Student: How can a small protein hold on to a surface that mixes greasy side chains, charged groups and exposed backbone? The target is the bacterial urease accessory protein UreD: MTWHARLQLDYRREGPRTVAGFLHDGPLRILQSLYPEGGGICHNVLVHPPGGLVGGDTLDIAATVAPGAHGLVTTPGATRFYRSTGAPALQRTQATLAAGARLEWLPLEALCYSACQAENRLTLSLSPGAECIAWDVTALGLPHSGQPFATGRFTQHIEVPGIWLERGTIDAADGLLMDGRLGLAGHRCLASVFFVAGEALPRERREAALDAARAVIDAHALRETAGATSPHPQVVVVRVLAPVVEPAMELLRRAWGAWREHLWGLQPRQPRIWAM
The starting minibinder is: DLYEFLKDSDFNWATPKTLKNLDDFDDIGEDEEVVAAFYNSKTDEIALVVESDDGRSRRILKARRLRRR

Predicted starting complex, target first:
Amino acid sequence: MTWHARLQLDYRREGPRTVAGFLHDGPLRILQSLYPEGGGICHNVLVHPPGGLVGGDTLDIAATVAPGAHGLVTTPGATRFYRSTGAPALQRTQATLAAGARLEWLPLEALCYSACQAENRLTLSLSPGAECIAWDVTALGLPHSGQPFATGRFTQHIEVPGIWLERGTIDAADGLLMDGRLGLAGHRCLASVFFVAGEALPRERREAALDAARAVIDAHALRETAGATSPHPQVVVVRVLAPVVEPAMELLRRAWGAWREHLWGLQPRQPRIWAM
Amino acid sequence: DLYEFLKDSDFNWATPKTLKNLDDFDDIGEDEEVVAAFYNSKTDEIALVVESDDGRSRRILKARRLRRR
Repeated sequence: MTWHARLQLDYRREGPRTVAGFLHDGPLRILQSLYPEGGGICHNVLVHPPGGLVGGDTLDIAATVAPGAHGLVTTPGATRFYRSTGAPALQRTQATLAAGARLEWLPLEALCYSACQAENRLTLSLSPGAECIAWDVTALGLPHSGQPFATGRFTQHIEVPGIWLERGTIDAADGLLMDGRLGLAGHRCLASVFFVAGEALPRERREAALDAARAVIDAHALRETAGATSPHPQVVVVRVLAPVVEPAMELLRRAWGAWREHLWGLQPRQPRIWAM
Repeated sequence: DLYEFLKDSDFNWATPKTLKNLDDFDDIGEDEEVVAAFYNSKTDEIALVVESDDGRSRRILKARRLRRR
């Protein structure tokens, strides 16, 4: 029996406040809205009580952000992709942002167990004037438990329709990808954070986004396996290879904070749940 | 053009480590900059996204080997 969970999360602006609404079919939940930095930015925690996906499971998550609304979504723990006997597990996240909308999509890591067959897909559709910060942190295996990613296949799909696409399959048996210098170079955590705009960033703003990210990277212990670039006028990306999640996530949080500060004029205050 | 290439491409992976030393490609003009790279582990090839200095155009450059320094 395949399991297909669905969650729809909607942010809308009501006067000075962004309010959240949601509907679900299955175990996905949104915890109570919080406003730690004022009513304009609505914080929510997305929860999947089963804790992970097995083969044949599908999680469909859709977020819409209405004009002028600003949402921030995070999670309390890793999303686990368990071993599969053949059928793939699929997580699909789609965010649609209207003019002037902002979204920060900051889930904790995807943890890929050995022998998984899974895809984690993120699609970001932005109207002109909208901006989004979103990340993907993928951990392959459980190195602290002596359980390497010895078999399995994991597909990462990150898309800005009509603008940018990064889709790749991490196959544990692909030695060139797993260990080669042009692939993962033996690292087992791959992390990316994106700043995405609904229209081309003006040159000076695009350069500010790059400079802020590169300053974070240059000051970080992972500087030798991290980089920032802008492959399209609407996209700035930071990519990090790390042995484990913790240092990669820390770098991404600093890059996120720097973009908030330099591009949005917002304090780089981290959600409390990240410290727990 | 770029998005359509990415949809139909066998090139589906890039890492920040390969972005260093990509300036050694023969086909990169002096008024151009590499802004992304994609790796095909099945063929051991790299594809580069190259942007003009004015930021108005981008092109794809396929390569199998990097020049050494």

Tutor: It has to cover the greasy parts without depriving polar groups of partners. All structures and outcomes here are computed, not measured. Residues numbered above 100 belong to the target, the others to the binder. Each round is compared with the best design so far, the reference.

Student: What does R56F do in the binder's third strand?

Tutor: It is predicted to be beneficial and enters the reference. Arg56 has no steady contact, whereas Phe56 lies against the target's Pro231, His232 and Pro233. An aromatic face probably suits this ring-rich loop, although a few contacts elsewhere disappear.

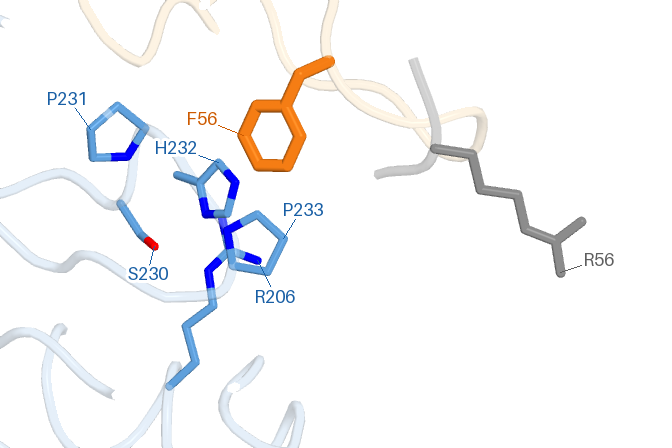
R56F near Pro231, His232 and Pro233, with the old binder overlaid on the new pose, the old side chain gray, the new orange and target residues blue. The close-ups each come from a single predicted structure, whose polar contacts are dashed; the text counts only contacts that most of the models share.

Student: And D10Y, in the loop after the first helix?

Tutor: The swap is predicted to be neutral and is not kept. Asp10 makes no lasting contact here, and tyrosine only grazes Arg167 and Gly168, so its ring apparently finds little to cover.

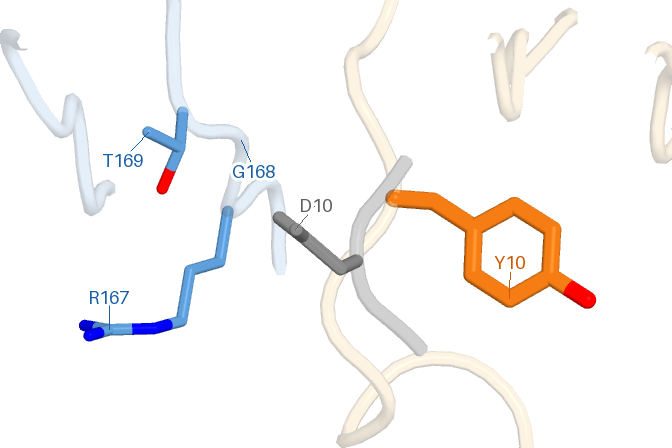
D10Y beside the target's Arg167, Gly168 and Thr169.

Student: What about N12I/T15N, in the same loop?

Tutor: The pair ranks higher and joins the reference. Ile12 gives up asparagine's hydrogen bond to the Thr169 backbone, keeps Gly168 and Leu177, and adds Ile170. Asn15 touches Leu241 as threonine does, but also rests on Leu182 and hydrogen-bonds to the backbones of Arg181 and Leu182. This round alone cannot divide the credit.

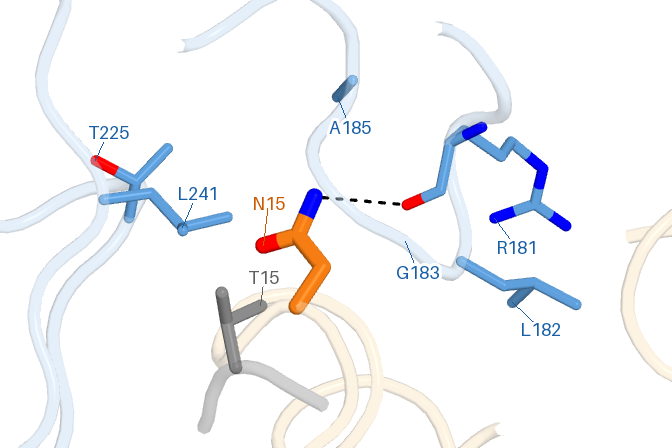
T15N with the target's Arg181, Leu182, Gly183 and Leu241.

Student: How does V35H/R67E fare, in the first strand and third helix?

Tutor: It is inferior by the score, so the reference stands. His35 retains valine's backbone bond to Thr229 and contact with Pro231, and adds a bond to the Ser230 backbone. Glu67, like the arginine, only brushes Arg181. These contacts don't explain the decline.

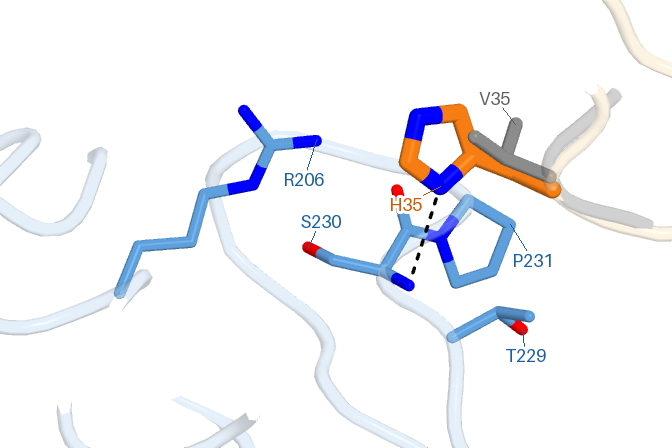
V35H beside the target's Thr229, Ser230 and Pro231.

Student: Suppose I12N restores the loop's original asparagine?

Tutor: The ranking is essentially unchanged, and Ile12 stays. Asparagine loses Ile170 but still meets Gly168 and Leu177. Since Asn15 remains, this suggests that T15N supplies the earlier gain, perhaps by satisfying exposed target backbone.

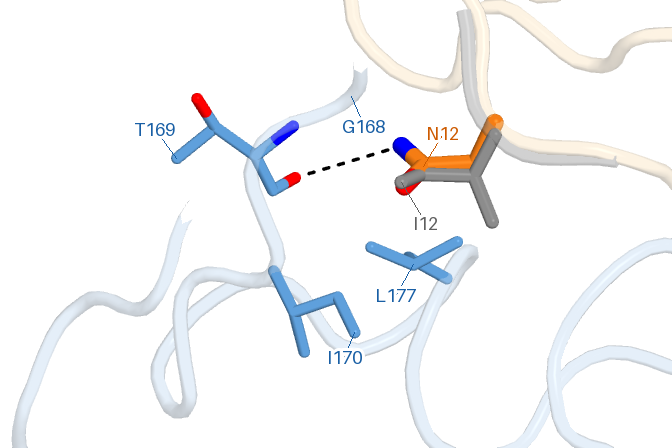
I12N among the target's Gly168, Ile170 and Leu177.

Student: What happens with W13S/N15W, also in that loop?

Tutor: It is expected to reduce affinity and is dropped. Trp13 covers Leu190, Arg239, Val240 and Leu241; serine instead hydrogen-bonds to Glu166 and Arg239. Trp15 reaches Arg239 and Leu241 but lacks asparagine's bonds to Arg181 and Leu182. Either the lost nonpolar cover or the lost backbone pairing could be responsible.

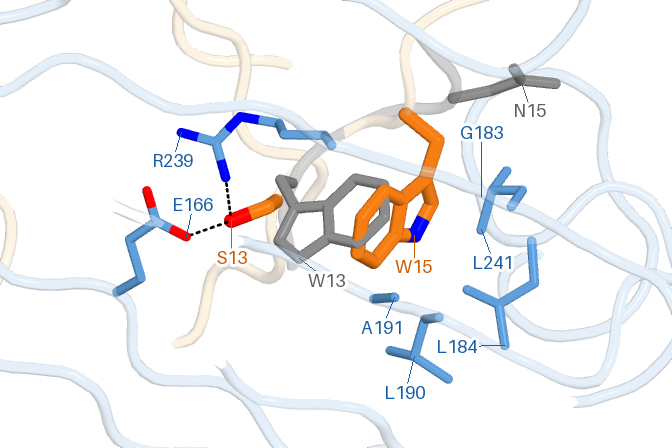
W13S/N15W near the target's Glu166, Leu190, Arg239 and Leu241.

Student: And A14R, between those positions?

Tutor: That ranks lower, so alanine stays. Ala14 scarcely reaches Leu182, while arginine hydrogen-bonds to the backbones of Leu182 and Gly183. Meanwhile Asn15 loses its two bonds and its Leu241 contact, so arginine may be displacing a more useful neighbor.

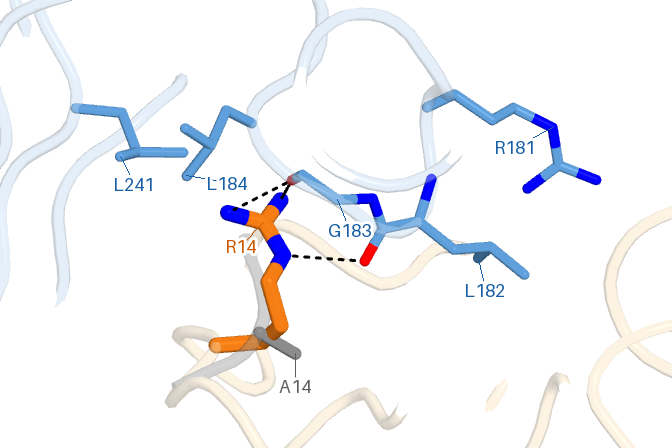
A14R beside the target's Arg181, Leu182 and Gly183.

Student: What does V49A do in the second strand?

Tutor: It is predicted to destabilize the complex and is discarded. Valine lightly touches Trp164 and Pro231; alanine grazes only Trp164. The smaller side chain may leave a gap there or weaken the binder's own strand.

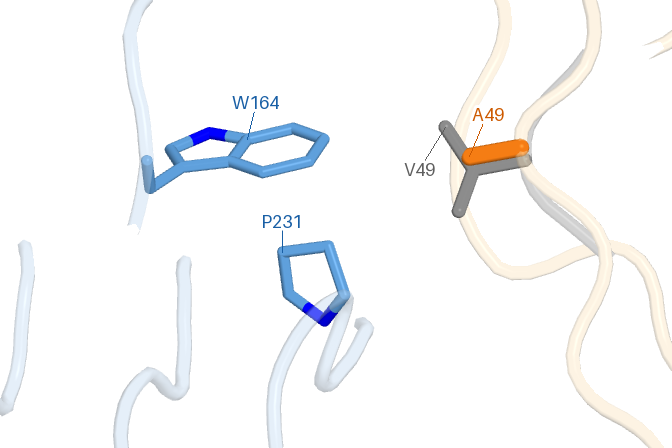
V49A with the target's Trp164 and Pro231.

Student: How about Y3Q, in the first helix?

Tutor: It comes out level by the score, leaving the reference as it is. Tyr3 hydrogen-bonds to Glu159 and lies along Pro161 through Leu165, whereas glutamine retains only Gly162. The contacts don't explain this tolerance, but they show that an extensive footprint can be dispensable.

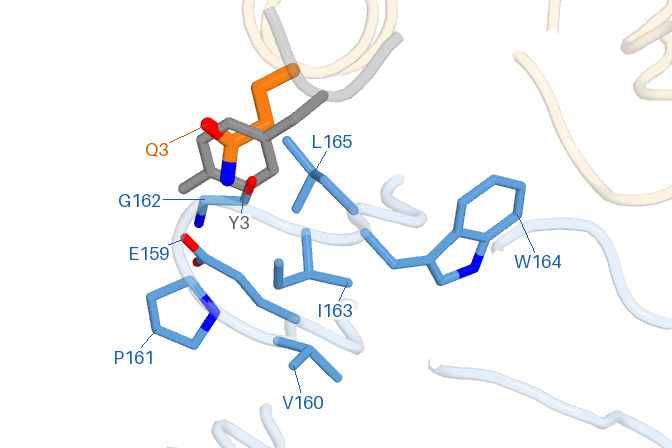
Y3Q along the target's Glu159 through Leu165.

Student: What of D10N/K20Y/V35E/R67L, spread over the loop, second helix, first strand and third helix?

Tutor: The set is predicted to be deleterious and is not kept. Asn10 loses the bond that Asp10 now makes to the Thr169 backbone, and Tyr20 loses lysine's bonds to the Arg223 and Ala226 backbones. Glu35 adds a bond to Ser230, and Leu67 settles against Arg181 and Leu182. The lost bonds may outweigh the additions, but no swap is isolated.

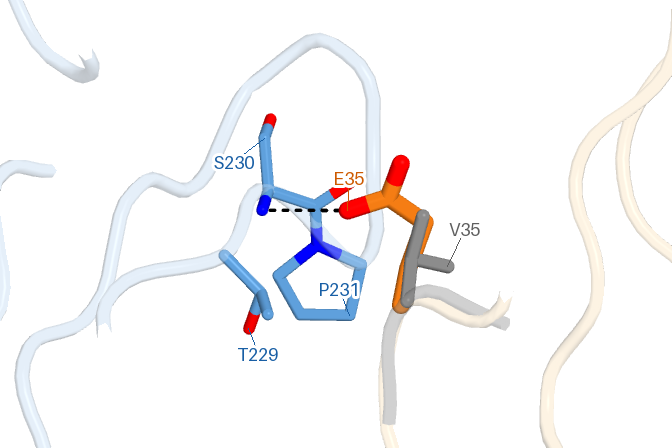
V35E beside the target's Thr229, Ser230 and Pro231.

Student: And P16L, in the second helix?

Tutor: No clear change in affinity is expected, and proline stays. Pro16 nestles against Thr225, Ala226, Arg239 and Leu241, while leucine just skims Thr229. Asn15 loses its bonds too, but Lys17 gains bonds to the Arg223 and Ala226 backbones, which may compensate.

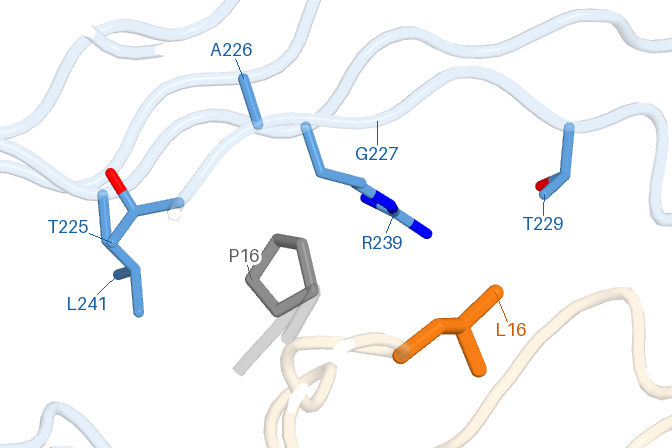
P16L near the target's Thr225, Ala226, Thr229, Arg239 and Leu241.

Student: What does F11D do in the loop?

Tutor: It ranks far lower and is rejected. Phe11 hardly meets Arg167 and Gly168, and Asp11 gains a backbone-to-backbone bond with Arg167, so the contacts don't account for the fall. A negative charge may be poorly accommodated here, next to the binder's own Asp10.

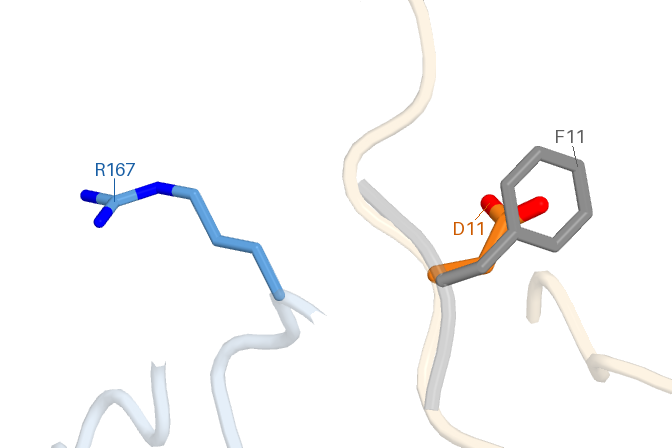
F11D beside the target's Arg167.

Student: How does L6I/K17P/A63E/R69Q fare, with a swap in each helix and one at the tail?

Tutor: It is inferior by the score and is set aside. Ile6 keeps leucine's contacts with Trp164 and Leu165. Pro17 trades a faint touch on Glu224 for Arg239, Glu63 leans more on Leu182 than alanine does, and Gln69 loses a marginal Arg181 contact. Asn15's bonds vanish and Trp13 leaves Arg239, so a disturbed loop is a plausible cause.

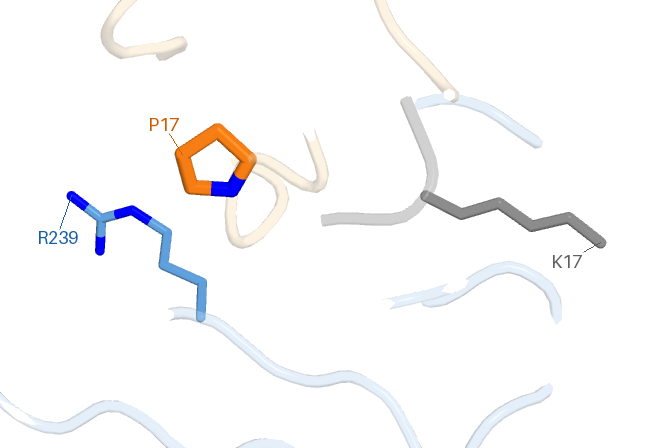
K17P near the target's Arg239, with the old binder overlaid on the new pose.

Student: And I12G/D44A, in the loop and second strand?

Tutor: The pair is expected to reduce affinity, so neither swap stays. Glycine gives up Ile170 and Leu177 and only skims Arg167 and Gly168, while Ala44 loses aspartate's slight contact with Leu176. Because asparagine serves as well as isoleucine, position 12 may simply need a side chain, though D44A could contribute.

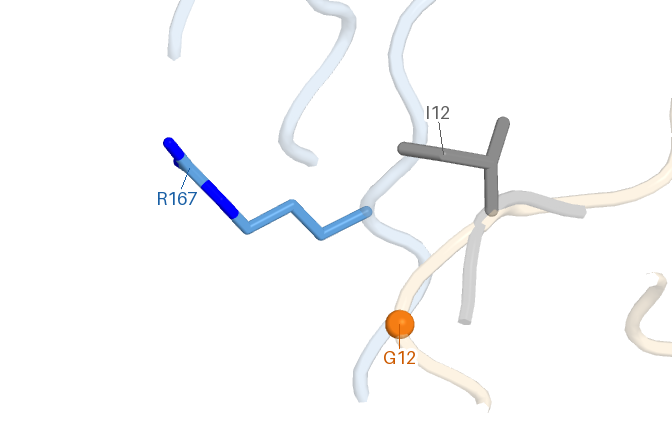
I12G near the target's Arg167, with the old binder overlaid on the new pose.

Student: What about L2F/F11S/K20R/V49L, across the first helix, loop, second helix and second strand?

Tutor: The combination is predicted to stabilize the complex and becomes the reference. Phe2 rests on Trp164, where leucine only grazes Pro231, and Leu49 makes firmer contact than valine with both. Arg20 keeps lysine's bonds and adds the Glu224 backbone. Ser11 forms the same Arg167 bond as Asp11, but without the charge. Fuller cover of Trp164 fits the V49A result, yet the credit belongs to the group.

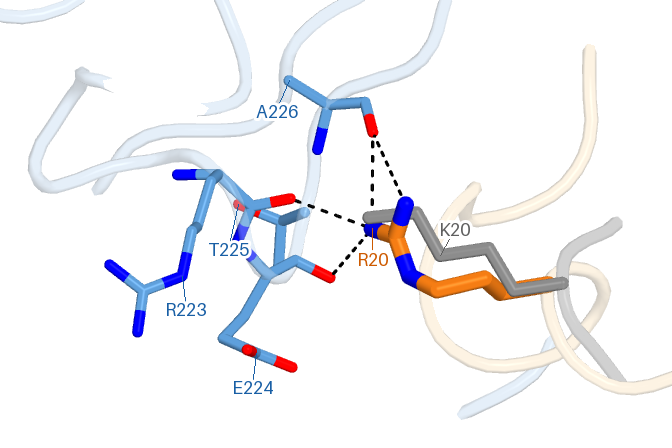
K20R beside the target's Arg223, Glu224, Thr225 and Ala226.

Student: What does A14L do in the loop?

Tutor: It is predicted to be neutral and is not adopted. Leucine turns alanine's light touch on Leu182 into a real contact, while Arg20 loses its Arg223 bond. Asn15 keeps its bonds, so arginine's trouble here is probably more than size alone.

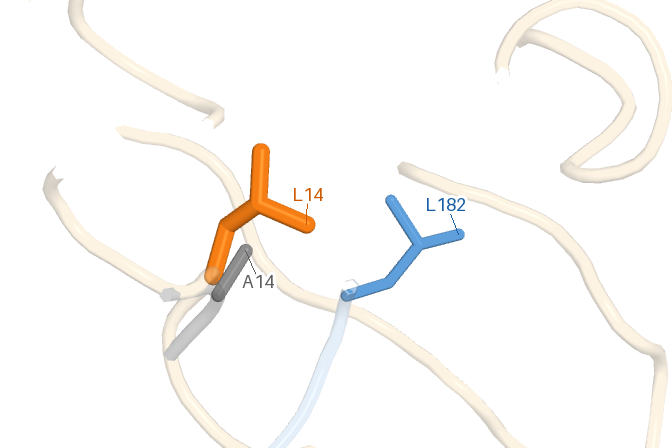
A14L beside the target's Leu182.

Student: Which design is best overall?

Tutor: The one carrying L2F/F11S/N12I/T15N/K20R/V49L/R56F, which ranks far higher than the start and has a confidently predicted interface: DFYEFLKDSDSIWANPKTLRNLDDFDDIGEDEEVVAAFYNSKTDEIALLVESDDGFSRRILKARRLRRR

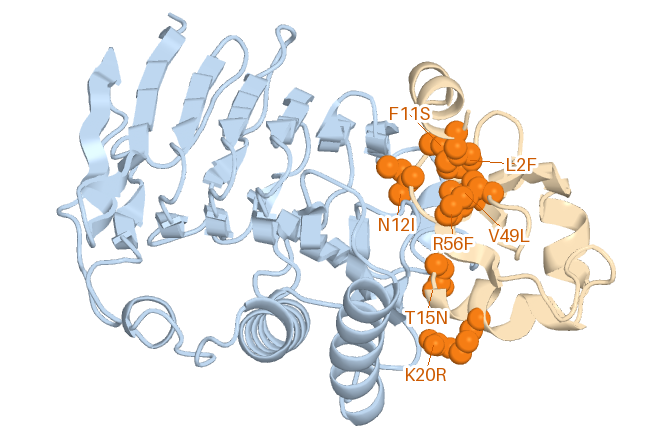
The final complex, with the target pale blue, the binder pale orange and side chains that differ from the start as orange spheres.

Student: So what does this target want from a binder?

Tutor: The predictions favor nonpolar cover combined with hydrogen bonds to exposed backbone. Phe2, Leu6, Phe38 and Leu49 gather on the target's Trp164, Phe56 covers Pro231 and Pro233, and Trp13 spans Leu190 and Leu241. Asn15 pairs with the backbone at Arg181 and Leu182, and a long basic side chain at position 20 reaches the backbone around Arg223 and Ala226. Support is most direct for an aromatic ring at 56, asparagine at 15 and something larger than alanine at 49. Positions 3 and 16 each tolerate a replacement despite their many contacts.

The predictions argue against aspartate at 11, arginine at 14 and alanine at 49, and less certainly against glycine at 12 or replacing Trp13 and Asn15 together. A new hydrogen bond is not enough on its own: check what it costs the neighboring residues.